Researcher: The site on this glyoxalase from Lactobacillales mixes greasy side chains with charged ones, spread over strands and a helical stretch. How does a small binder cover the first kind while accommodating the second?

The target sequence is: MKKTEIAIFLTLNGKANEAIEFYQTLFNGDLLFKITNKEFKERMNPTIEIPKEEEAFISHSILMIGNLQLQIADNPVYPSMTFVEGTTMSFSVLTKNIGEAQTLYEDIVAYKDTVILQEPTTNEFADFYAIVKDPYGVIIQLTNEREADPSKKGNQ

The starting minibinder, 79 residues long, is: GLSVENLEKAMDLMLELYMQAKGLSSVSQVDEEAFFEFLESQSDLILSFTQYNPDDYTDEEIDELLEEAMERVREKYFN

In silico complex, binder last:
Amino acid sequence: MKKTEIAIFLTLNGKANEAIEFYQTLFNGDLLFKITNKEFKERMNPTIEIPKEEEAFISHSILMIGNLQLQIADNPVYPSMTFVEGTTMSFSVLTKNIGEAQTLYEDIVAYKDTVILQEPTTNEFADFYAIVKDPYGVIIQLTNEREADPSKKGNQ
Amino acid sequence: GLSVENLEKAMDLMLELYMQAKGLSSVSQVDEEAFFEFLESQSDLILSFTQYNPDDYTDEEIDELLEEAMERVREKYFN
């Protein structure tokens, strides 16, 4: 019996293939498939015209990160809308330990196009908290939540 | 057009892409139940590959064609 599910769809403007590799590597994602415009033309409809510069664009892809379905594509069907990076949504990455959070942070900020919005810090709820905007415009909150342990009071 | 043959062709491609994405070199390495669950979850994408006119078909006709195409793919690769 099918259930209603929600997936995250990233619309990128020509960078989808790079982003797929980035997220797959970063989060050990399980790529279910990806298809380029060229592959679709050659395999399903040879008569369609695809501009040469769009042949490598991703028509569709599905990457699983745990139970999260992440769909990533380049979407030329929005010609009347300006591509914009927003602030309404972000990935909330909940890590199992501080070492994982630190490694992810370092891996992401190694990309020159990453923007640091909040350097690693501690707060009342987290032993590690940082916010970056990654090279593909996605805001990522990296968190290792504080355990309820009285012996850690001095780390605030 | 929408046909069992065109849907089967799309599903053949999905299997090939699924195997490429997972680094599998043989269909015997594919988890059959996981793959068909994936196909069922992606029926709209598979339909879009056929470039059919949705006004020409009822939901029941589409479901029957999808089920028949999946059965053909299962027998072709997993029997």

Modeller: Its first helix lies against target Leu31, Leu32, Phe33, Ile35 and Met44, with salt bridges to Asp30 and Arg43. Its second helix also meets target Phe33 and reaches Phe40, His60 and Ile62. All structures here are computed, and every verdict on binding is a prediction from a modelled interface, not a measurement. Each mutant alters the template, the best binder design so far.

Researcher: Take Ala10Tyr+Tyr18Phe. Ala10 grazes target Met44, and Tyr18 rests on target Leu32.

Modeller: This is a much poorer predicted binder, with no reliable placement on the target. Tyrosine may be too bulky at 10, or the hydroxyl at 18 may matter; the pair cannot tell us which.

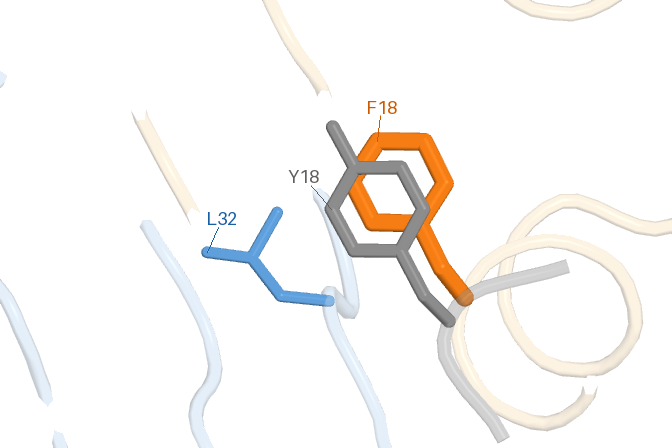
Tyr18Phe beside target Leu32, with the old side chain gray, the new one orange and target residues blue. Dashes in these pictures mark polar contacts in a single prediction; the text follows the consensus of the predictions, so the two can differ.

Researcher: What about Tyr18Ala+Gln20Leu? Besides Tyr18 on target Leu32, this involves Gln20, which brushes target Glu39.

Modeller: Again a far poorer predicted binder, without a dependable pose. Removing the ring could uncover target Leu32 or loosen the binder's own core, while leucine offers a carboxylate no polar partner.

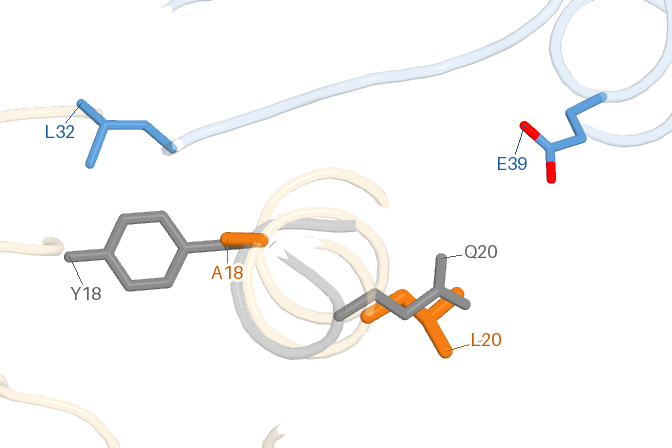
Tyr18Ala+Gln20Leu with target Leu32 and Glu39.

Researcher: In Phe38Leu+Leu45Phe, the old Phe38 sits on target Leu32 and Phe33, and Leu45 on target Phe33 and His60.

Modeller: The swap gives a better predicted binder and becomes the template. Both positions keep their partners, and binder Gln42 gains a hydrogen bond to target His60. A ring at 45 plausibly suits its aromatic neighbours, though the mutations share the credit.

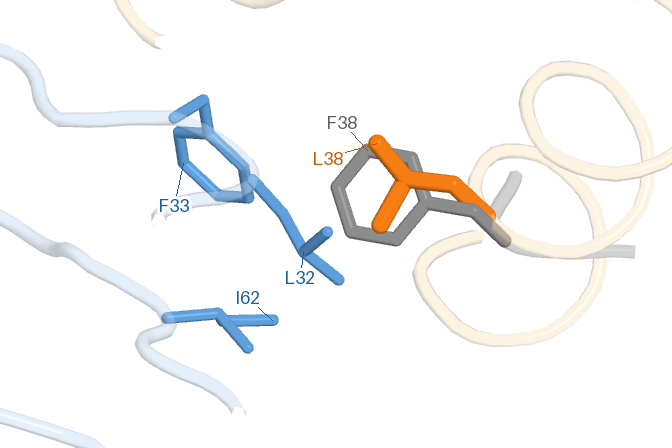
Phe38Leu with target Leu32, Phe33 and Ile62.

Researcher: And Gln42Lys+Phe49Tyr? Gln42 has that hydrogen bond and leans on target Ile62; Phe49 covers target Phe40 and Met44.

Modeller: That mutant is a poorer predicted binder. Lys42 still reaches Ile62 but loses the hydrogen bond, and binder Leu38 leaves target Phe33. Tyr49 keeps the same partners, though its hydroxyl may sit badly in so greasy a patch.

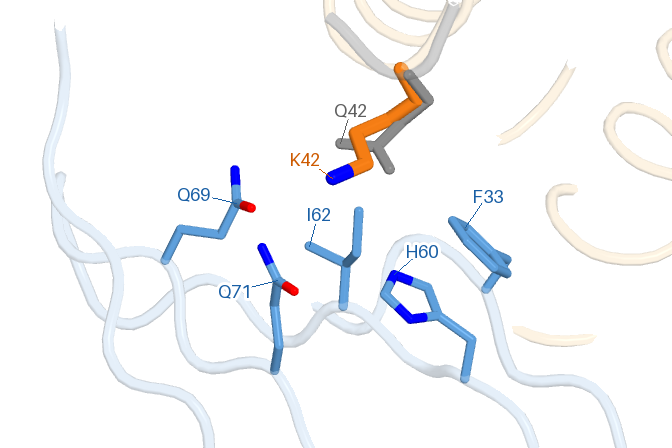
Gln42Lys with target Phe33, His60, Ile62, Gln69 and Gln71.

Researcher: Consider Lys9Glu+Leu17Ile. Lys9 only skims target Arg43, and Leu17 lies against target Ile35.

Modeller: The result is a poorer predicted binder. Glu9 makes no lasting contact, even with arginine nearby. Ile17 touches target Phe33 and Ile35, but binder Leu38 loses Phe33. Isoleucine branches close to the backbone, which may disturb the helix or its packing.

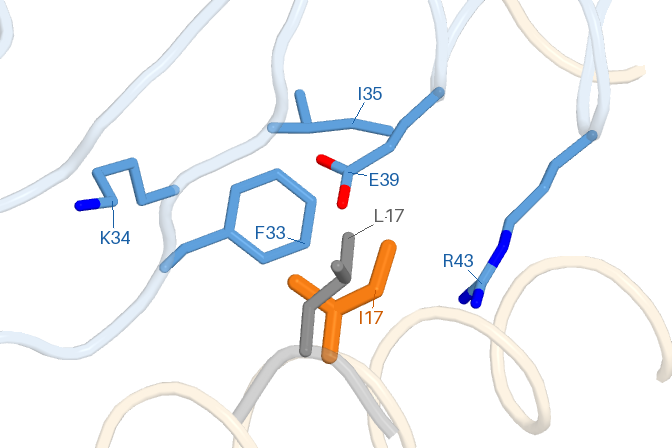
Leu17Ile with target Phe33, Lys34, Ile35, Glu39 and Arg43.

Researcher: How does Phe45Tyr+Phe49Leu fare? Phe45 contacts target Phe33 and His60, and Phe49 target Phe40 and Met44.

Modeller: It is a better predicted binder, so the template now carries Tyr45 and Leu49. Both retain those neighbours, while binder Tyr18 eases off target Leu32 and Gln42 loses its bond to target His60. The contacts do not explain the gain; perhaps the new shapes simply fit more snugly.

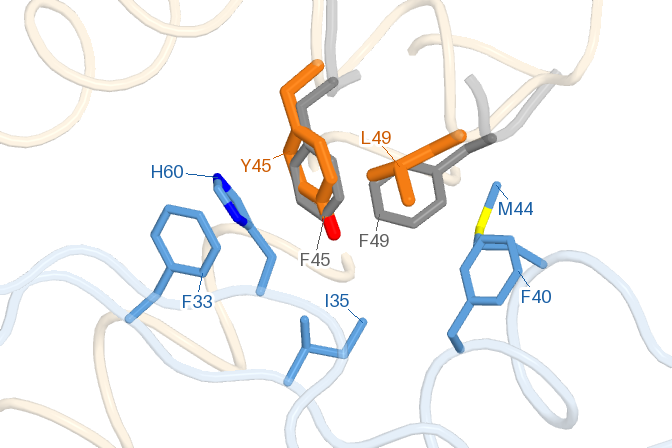
Phe45Tyr+Phe49Leu with target Phe33, Ile35, Phe40, Met44 and His60.

Researcher: Now Ala10Leu+Gln51Thr. Ala10 nestles against target Met44. Gln51, in a loop, lies on target Asn45 and hydrogen-bonds to it and to the Met44 backbone.

Modeller: A much poorer predicted binder emerges, and its position is uncertain. Threonine may not reach the old partners. Still, both larger residues tried at 10 accompany a lost pose, which suggests little room there.

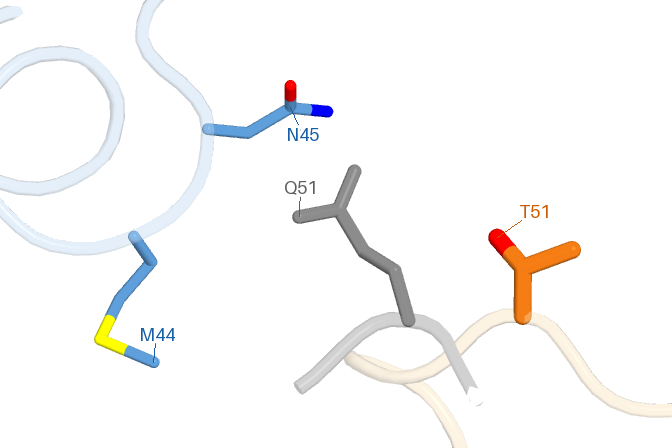
Gln51Thr with target Met44 and Asn45.

Researcher: Glu16Met+Tyr18Thr changes Glu16, salt-bridged to target Arg43, and Tyr18, now only grazing target Leu32 and Phe33.

Modeller: It is a far poorer predicted binder, with no trustworthy pose. Methionine cannot form the salt bridge. Tyr18 might also support the binder's fold, since each replacement has fared badly, though never tested alone.

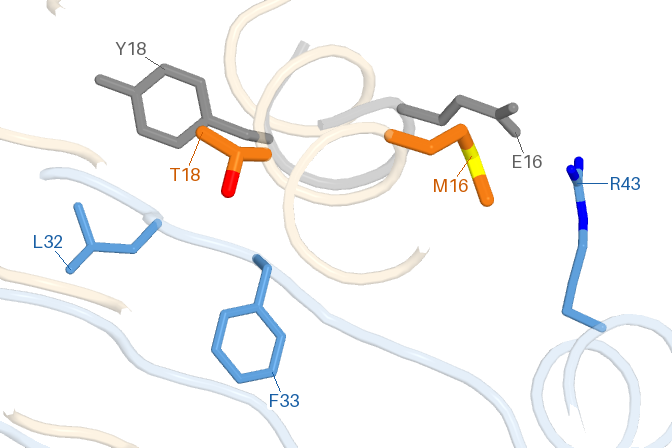
Glu16Met+Tyr18Thr with target Leu32, Phe33 and Arg43.

Researcher: What of Lys22Asn+Leu49Phe? Lys22 pairs with target Asp30, and Leu49 sits on target Phe40 and Met44.

Modeller: This one is a poorer predicted binder, and it docks differently. Asn22 now hydrogen-bonds to target Asn45 and the Met44 backbone, while Phe49 moves to target Phe33. Phenylalanine at 49 suited the original pose earlier, so the missing salt bridge is the likelier cause of the move.

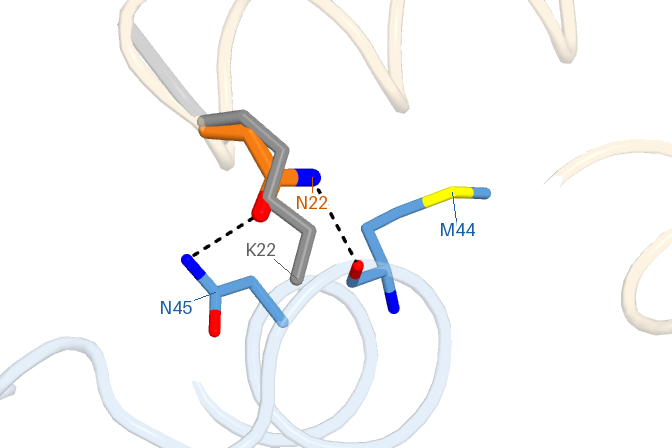
Lys22Asn with target Met44 and Asn45, the old binder laid onto the new pose.

Researcher: In Leu13Phe+Gln42Glu, the original Leu13 rests against target Arg43 and Met44, and Gln42 against target Ile62.

Modeller: The model finds a much poorer predicted binder and cannot place it confidently. A rigid ring could crowd position 13, and a charge next to Ile62 could be costly to shield from water.

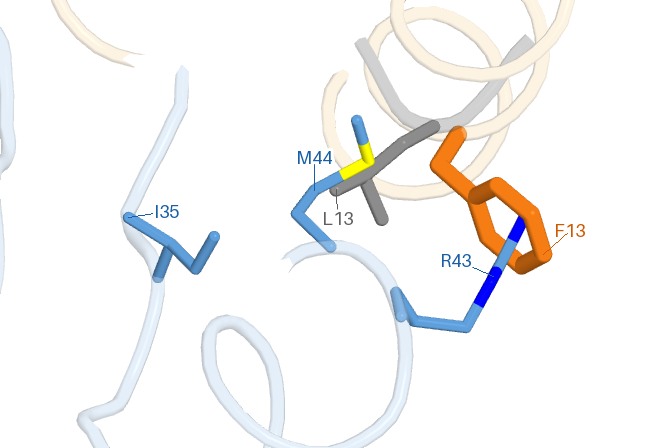
Leu13Phe with target Ile35, Arg43 and Met44, the mutant laid onto the earlier design's pose.

Researcher: And Gln20Glu+Leu38Phe? Gln20 lightly touches target Glu39; Leu38 covers target Leu32 and Phe33.

Modeller: It is a comparable predicted binder, and the template stays. Phe38 keeps both partners, Glu20 puts a like charge near Glu39, and binder Gln42 shifts from target Ile62 to Phe33. Position 38 seems to accept either hydrophobic residue, although opposing effects could be cancelling.

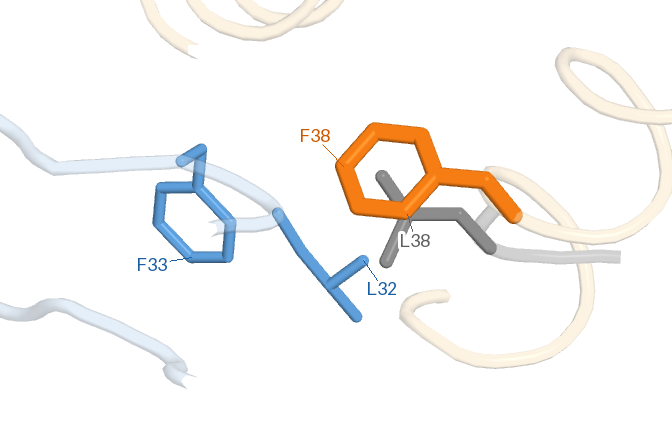
Leu38Phe with target Leu32 and Phe33.

Researcher: Take Leu17Ala+Leu49Lys. Leu17 spans target Phe33 and Ile35, and Leu49 spans target Phe40 and Met44.

Modeller: Together they make a poorer predicted binder. Ala17 keeps only Ile35, and Lys49 keeps Phe40 while hydrogen-bonding to target Ser59. Binder Tyr45 loses target Phe33, and Leu13 trades target Met44 for Glu39. The new polar contacts, including Gln42 to target His60, apparently cannot repay the lost hydrophobic cover.

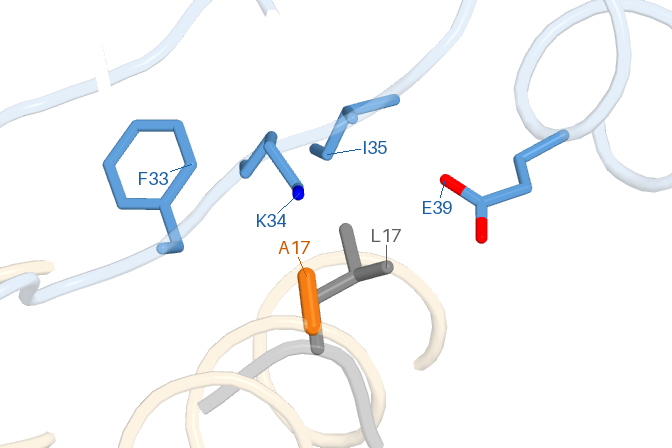
Leu17Ala with target Phe33, Lys34, Ile35 and Glu39.

Researcher: What happens with Glu16Trp+Leu17Met, given Glu16's bridge to target Arg43 and Leu17's hold on target Phe33 and Ile35?

Modeller: We get a far poorer predicted binder. Met17 keeps its partners, and Trp16 lies on target Glu39 and Arg43 without pairing charges. Binder Leu49 also loses target Met44, and Gln51 its bond to target Asn45. Bulk is probably no substitute for the salt bridge.

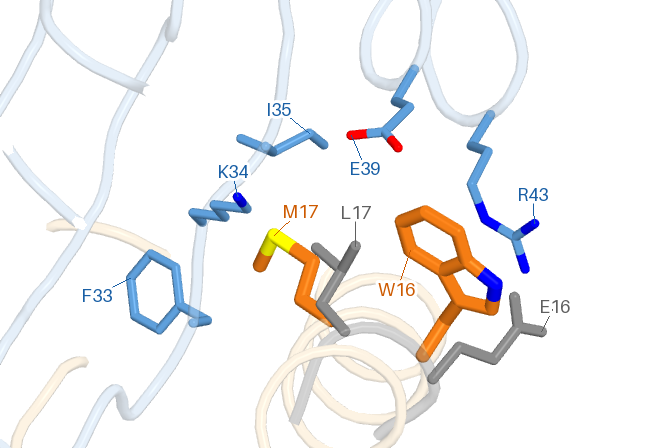
Glu16Trp+Leu17Met with target Phe33, Lys34, Ile35, Glu39 and Arg43.

Researcher: Consider Glu5Asp+Gln51Gly. Glu5 has no stable target contact, whereas Gln51 hydrogen-bonds to target Asn45 and the Met44 backbone.

Modeller: This is a better predicted binder and takes over as template. Neither new residue holds the target steadily, so contacts offer no explanation. Glycine might relax the loop. Those hydrogen bonds look dispensable, which points further toward Leu10 as the problem in Ala10Leu+Gln51Thr.

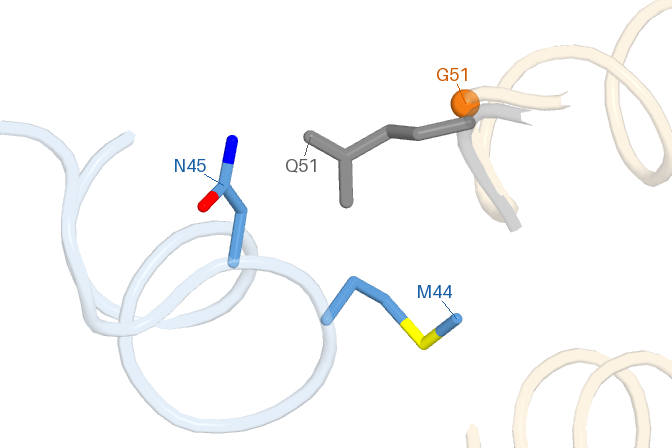
Gln51Gly with target Met44 and Asn45.

Researcher: How about Leu17Glu+Ala21Tyr? Leu17 sits on target Phe33 and Ile35, and Ala21 on target Leu31.

Modeller: The pair yields a much poorer predicted binder, despite added contacts. Tyr21 spreads over target Leu31, Phe33 and Lys34, while binder Leu13 slides from target Met44 to Ile35. Glu17 places a carboxylate against the same greasy partners and near target Glu39, probably incurring both dehydration and repulsion.

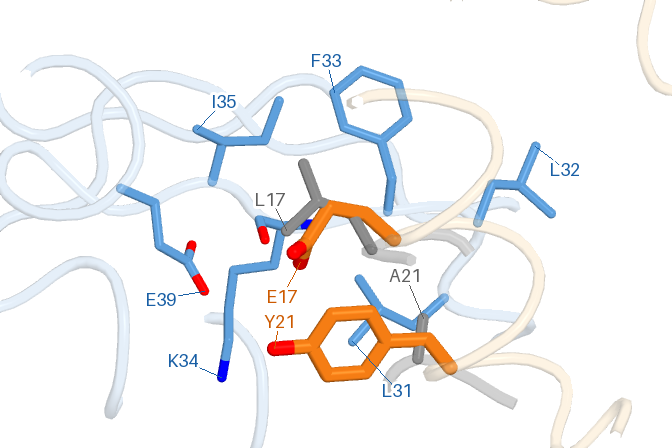
Leu17Glu+Ala21Tyr with target Leu31, Leu32, Phe33, Lys34, Ile35 and Glu39.

Researcher: Glu16Asp+Ile46Val shortens both Glu16, the partner of target Arg43, and Ile46, which has no persistent target contact.

Modeller: A better predicted binder results, and it becomes the template. Asp16 preserves the salt bridge, Val46 stays off the target, and binder Leu13 adds target Ile35. The shorter acid may let the helix settle closer, or valine may adjust the binder's own packing.

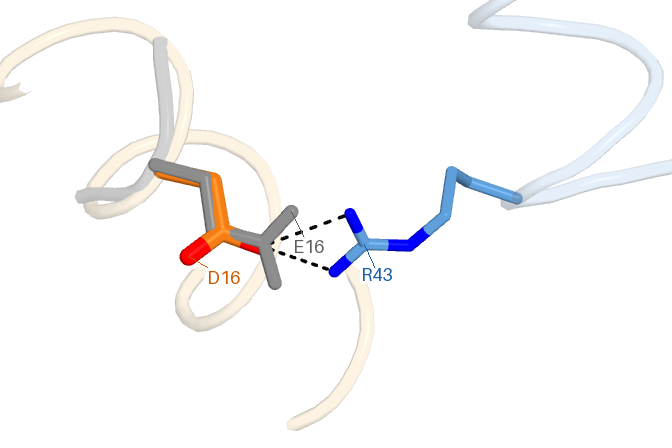
Glu16Asp with target Arg43.

Researcher: And Gln42Met+Tyr45Trp? Gln42 meets target Ile62, and Tyr45 meets target Phe33 and His60.

Modeller: That is a far poorer predicted binder. Met42 stays on Ile62, while Trp45 keeps both partners, adds target Ile35 and hydrogen-bonds to His60. The contacts alone would not suggest a loss; the larger ring may strain the fit.

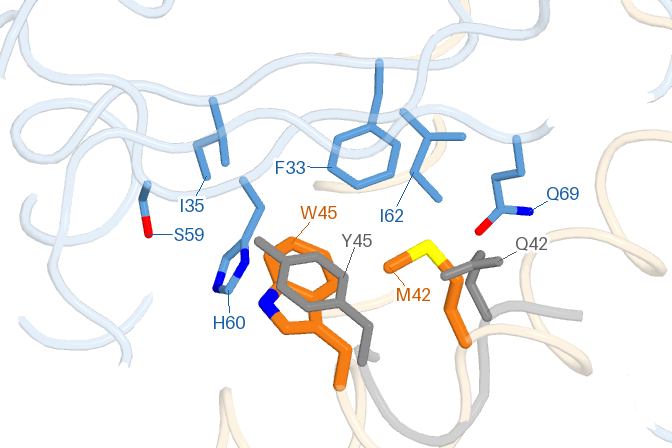
Gln42Met+Tyr45Trp with target Phe33, Ile35, Ser59, His60, Ile62 and Gln69.

Researcher: In Leu13Met+Tyr45Ile, the old Leu13 touches target Ile35, Arg43 and Met44, and Tyr45 touches target Phe33 and His60.

Modeller: The mutant is a much poorer predicted binder. Met13 keeps its neighbours, but Ile45 trades His60 for target Ile62. Binder Leu17 loses target Phe33, and Leu49 loses target Met44. Leucine reached His60 from 45 in the starting design, so isoleucine's shape may matter as well as the missing ring.

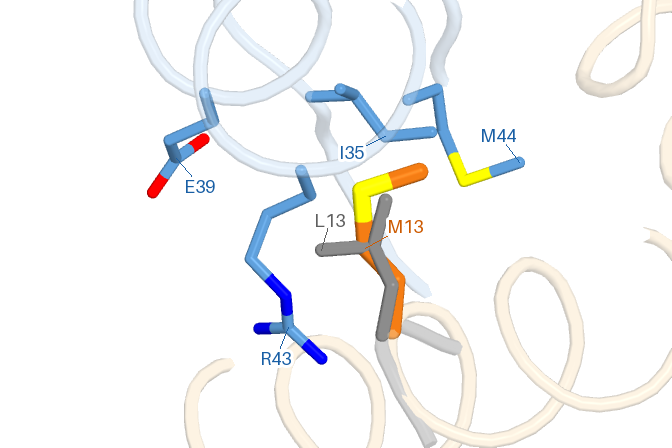
Leu13Met with target Ile35, Glu39, Arg43 and Met44.

Researcher: What about Asp12Ser+Lys22Glu? Asp12 just brushes target Arg43, and Lys22 is bridged to target Asp30.

Modeller: It comes out a far poorer predicted binder, with no settled pose. Reversing the charge at 22 would turn attraction into repulsion, consistent with the displacement seen with Asn22. Losing an acid near Arg43 may contribute too.

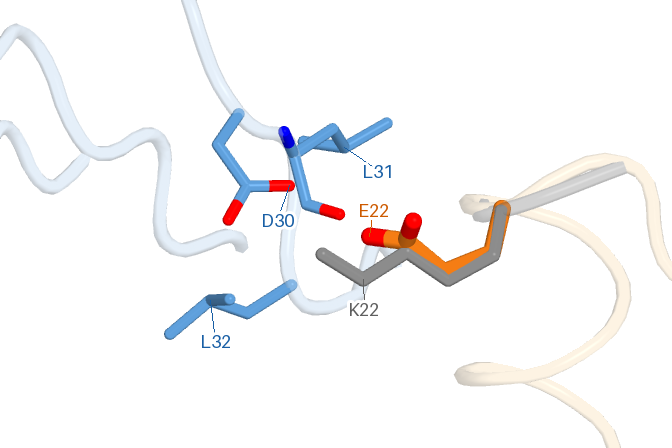
Lys22Glu with target Asp30, Leu31 and Leu32, the mutant laid onto the earlier design's pose.

Researcher: Which design is best overall?

Modeller: The template carrying Glu5Asp+Glu16Asp+Phe38Leu+Leu45Tyr+Ile46Val+Phe49Leu+Gln51Gly. It is a far better predicted binder than the start, and its interface is modelled with confidence.

Its sequence is: GLSVDNLEKAMDLMLDLYMQAKGLSSVSQVDEEAFFELLESQSDYVLSLTGYNPDDYTDEEIDELLEEAMERVREKYFN

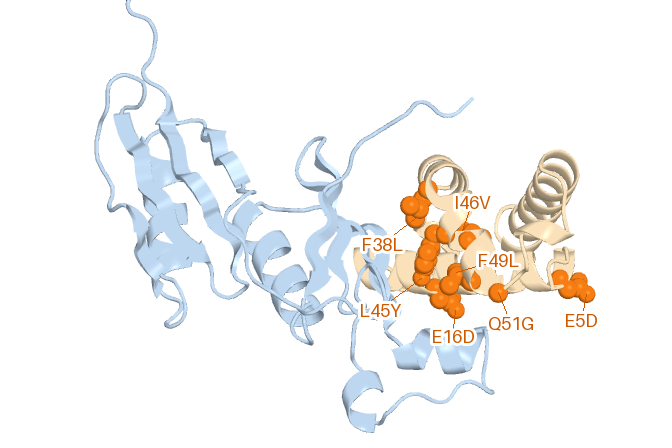
The whole final complex, with the target pale blue, the binder pale orange and the side chains that differ from the start as orange spheres.

Researcher: So what does this target want from a binder?

Modeller: The predictions favor a close-fitting hydrophobic face between two salt bridges. Target Phe33 is the hub, surrounded by binder Met14, Leu17, Leu38 and Tyr45. Binder Leu13 and Leu17 cover target Ile35, and Leu49 covers target Phe40 and Met44. Position 45 does best with a single aromatic ring beside target His60, while 38 appears to take leucine or phenylalanine.

At the edges, they favor a binder acid at 16 for target Arg43, with aspartate in the best design, and lysine at 22 for target Asp30. They also favor keeping alanine at 10 and 21, against target Met44 and Leu31, glutamine at 42 beside target Ile62, and tyrosine at 18. The loop at 51 need not touch the target.

They argue against removing either salt bridge, putting charges at 17 or 49, and adding bulk at 10, 13 or 21 or tryptophan at 45. Because every mutant changes two residues, these preferences are inferences, but extra contacts repeatedly fail to guarantee a better predicted binder.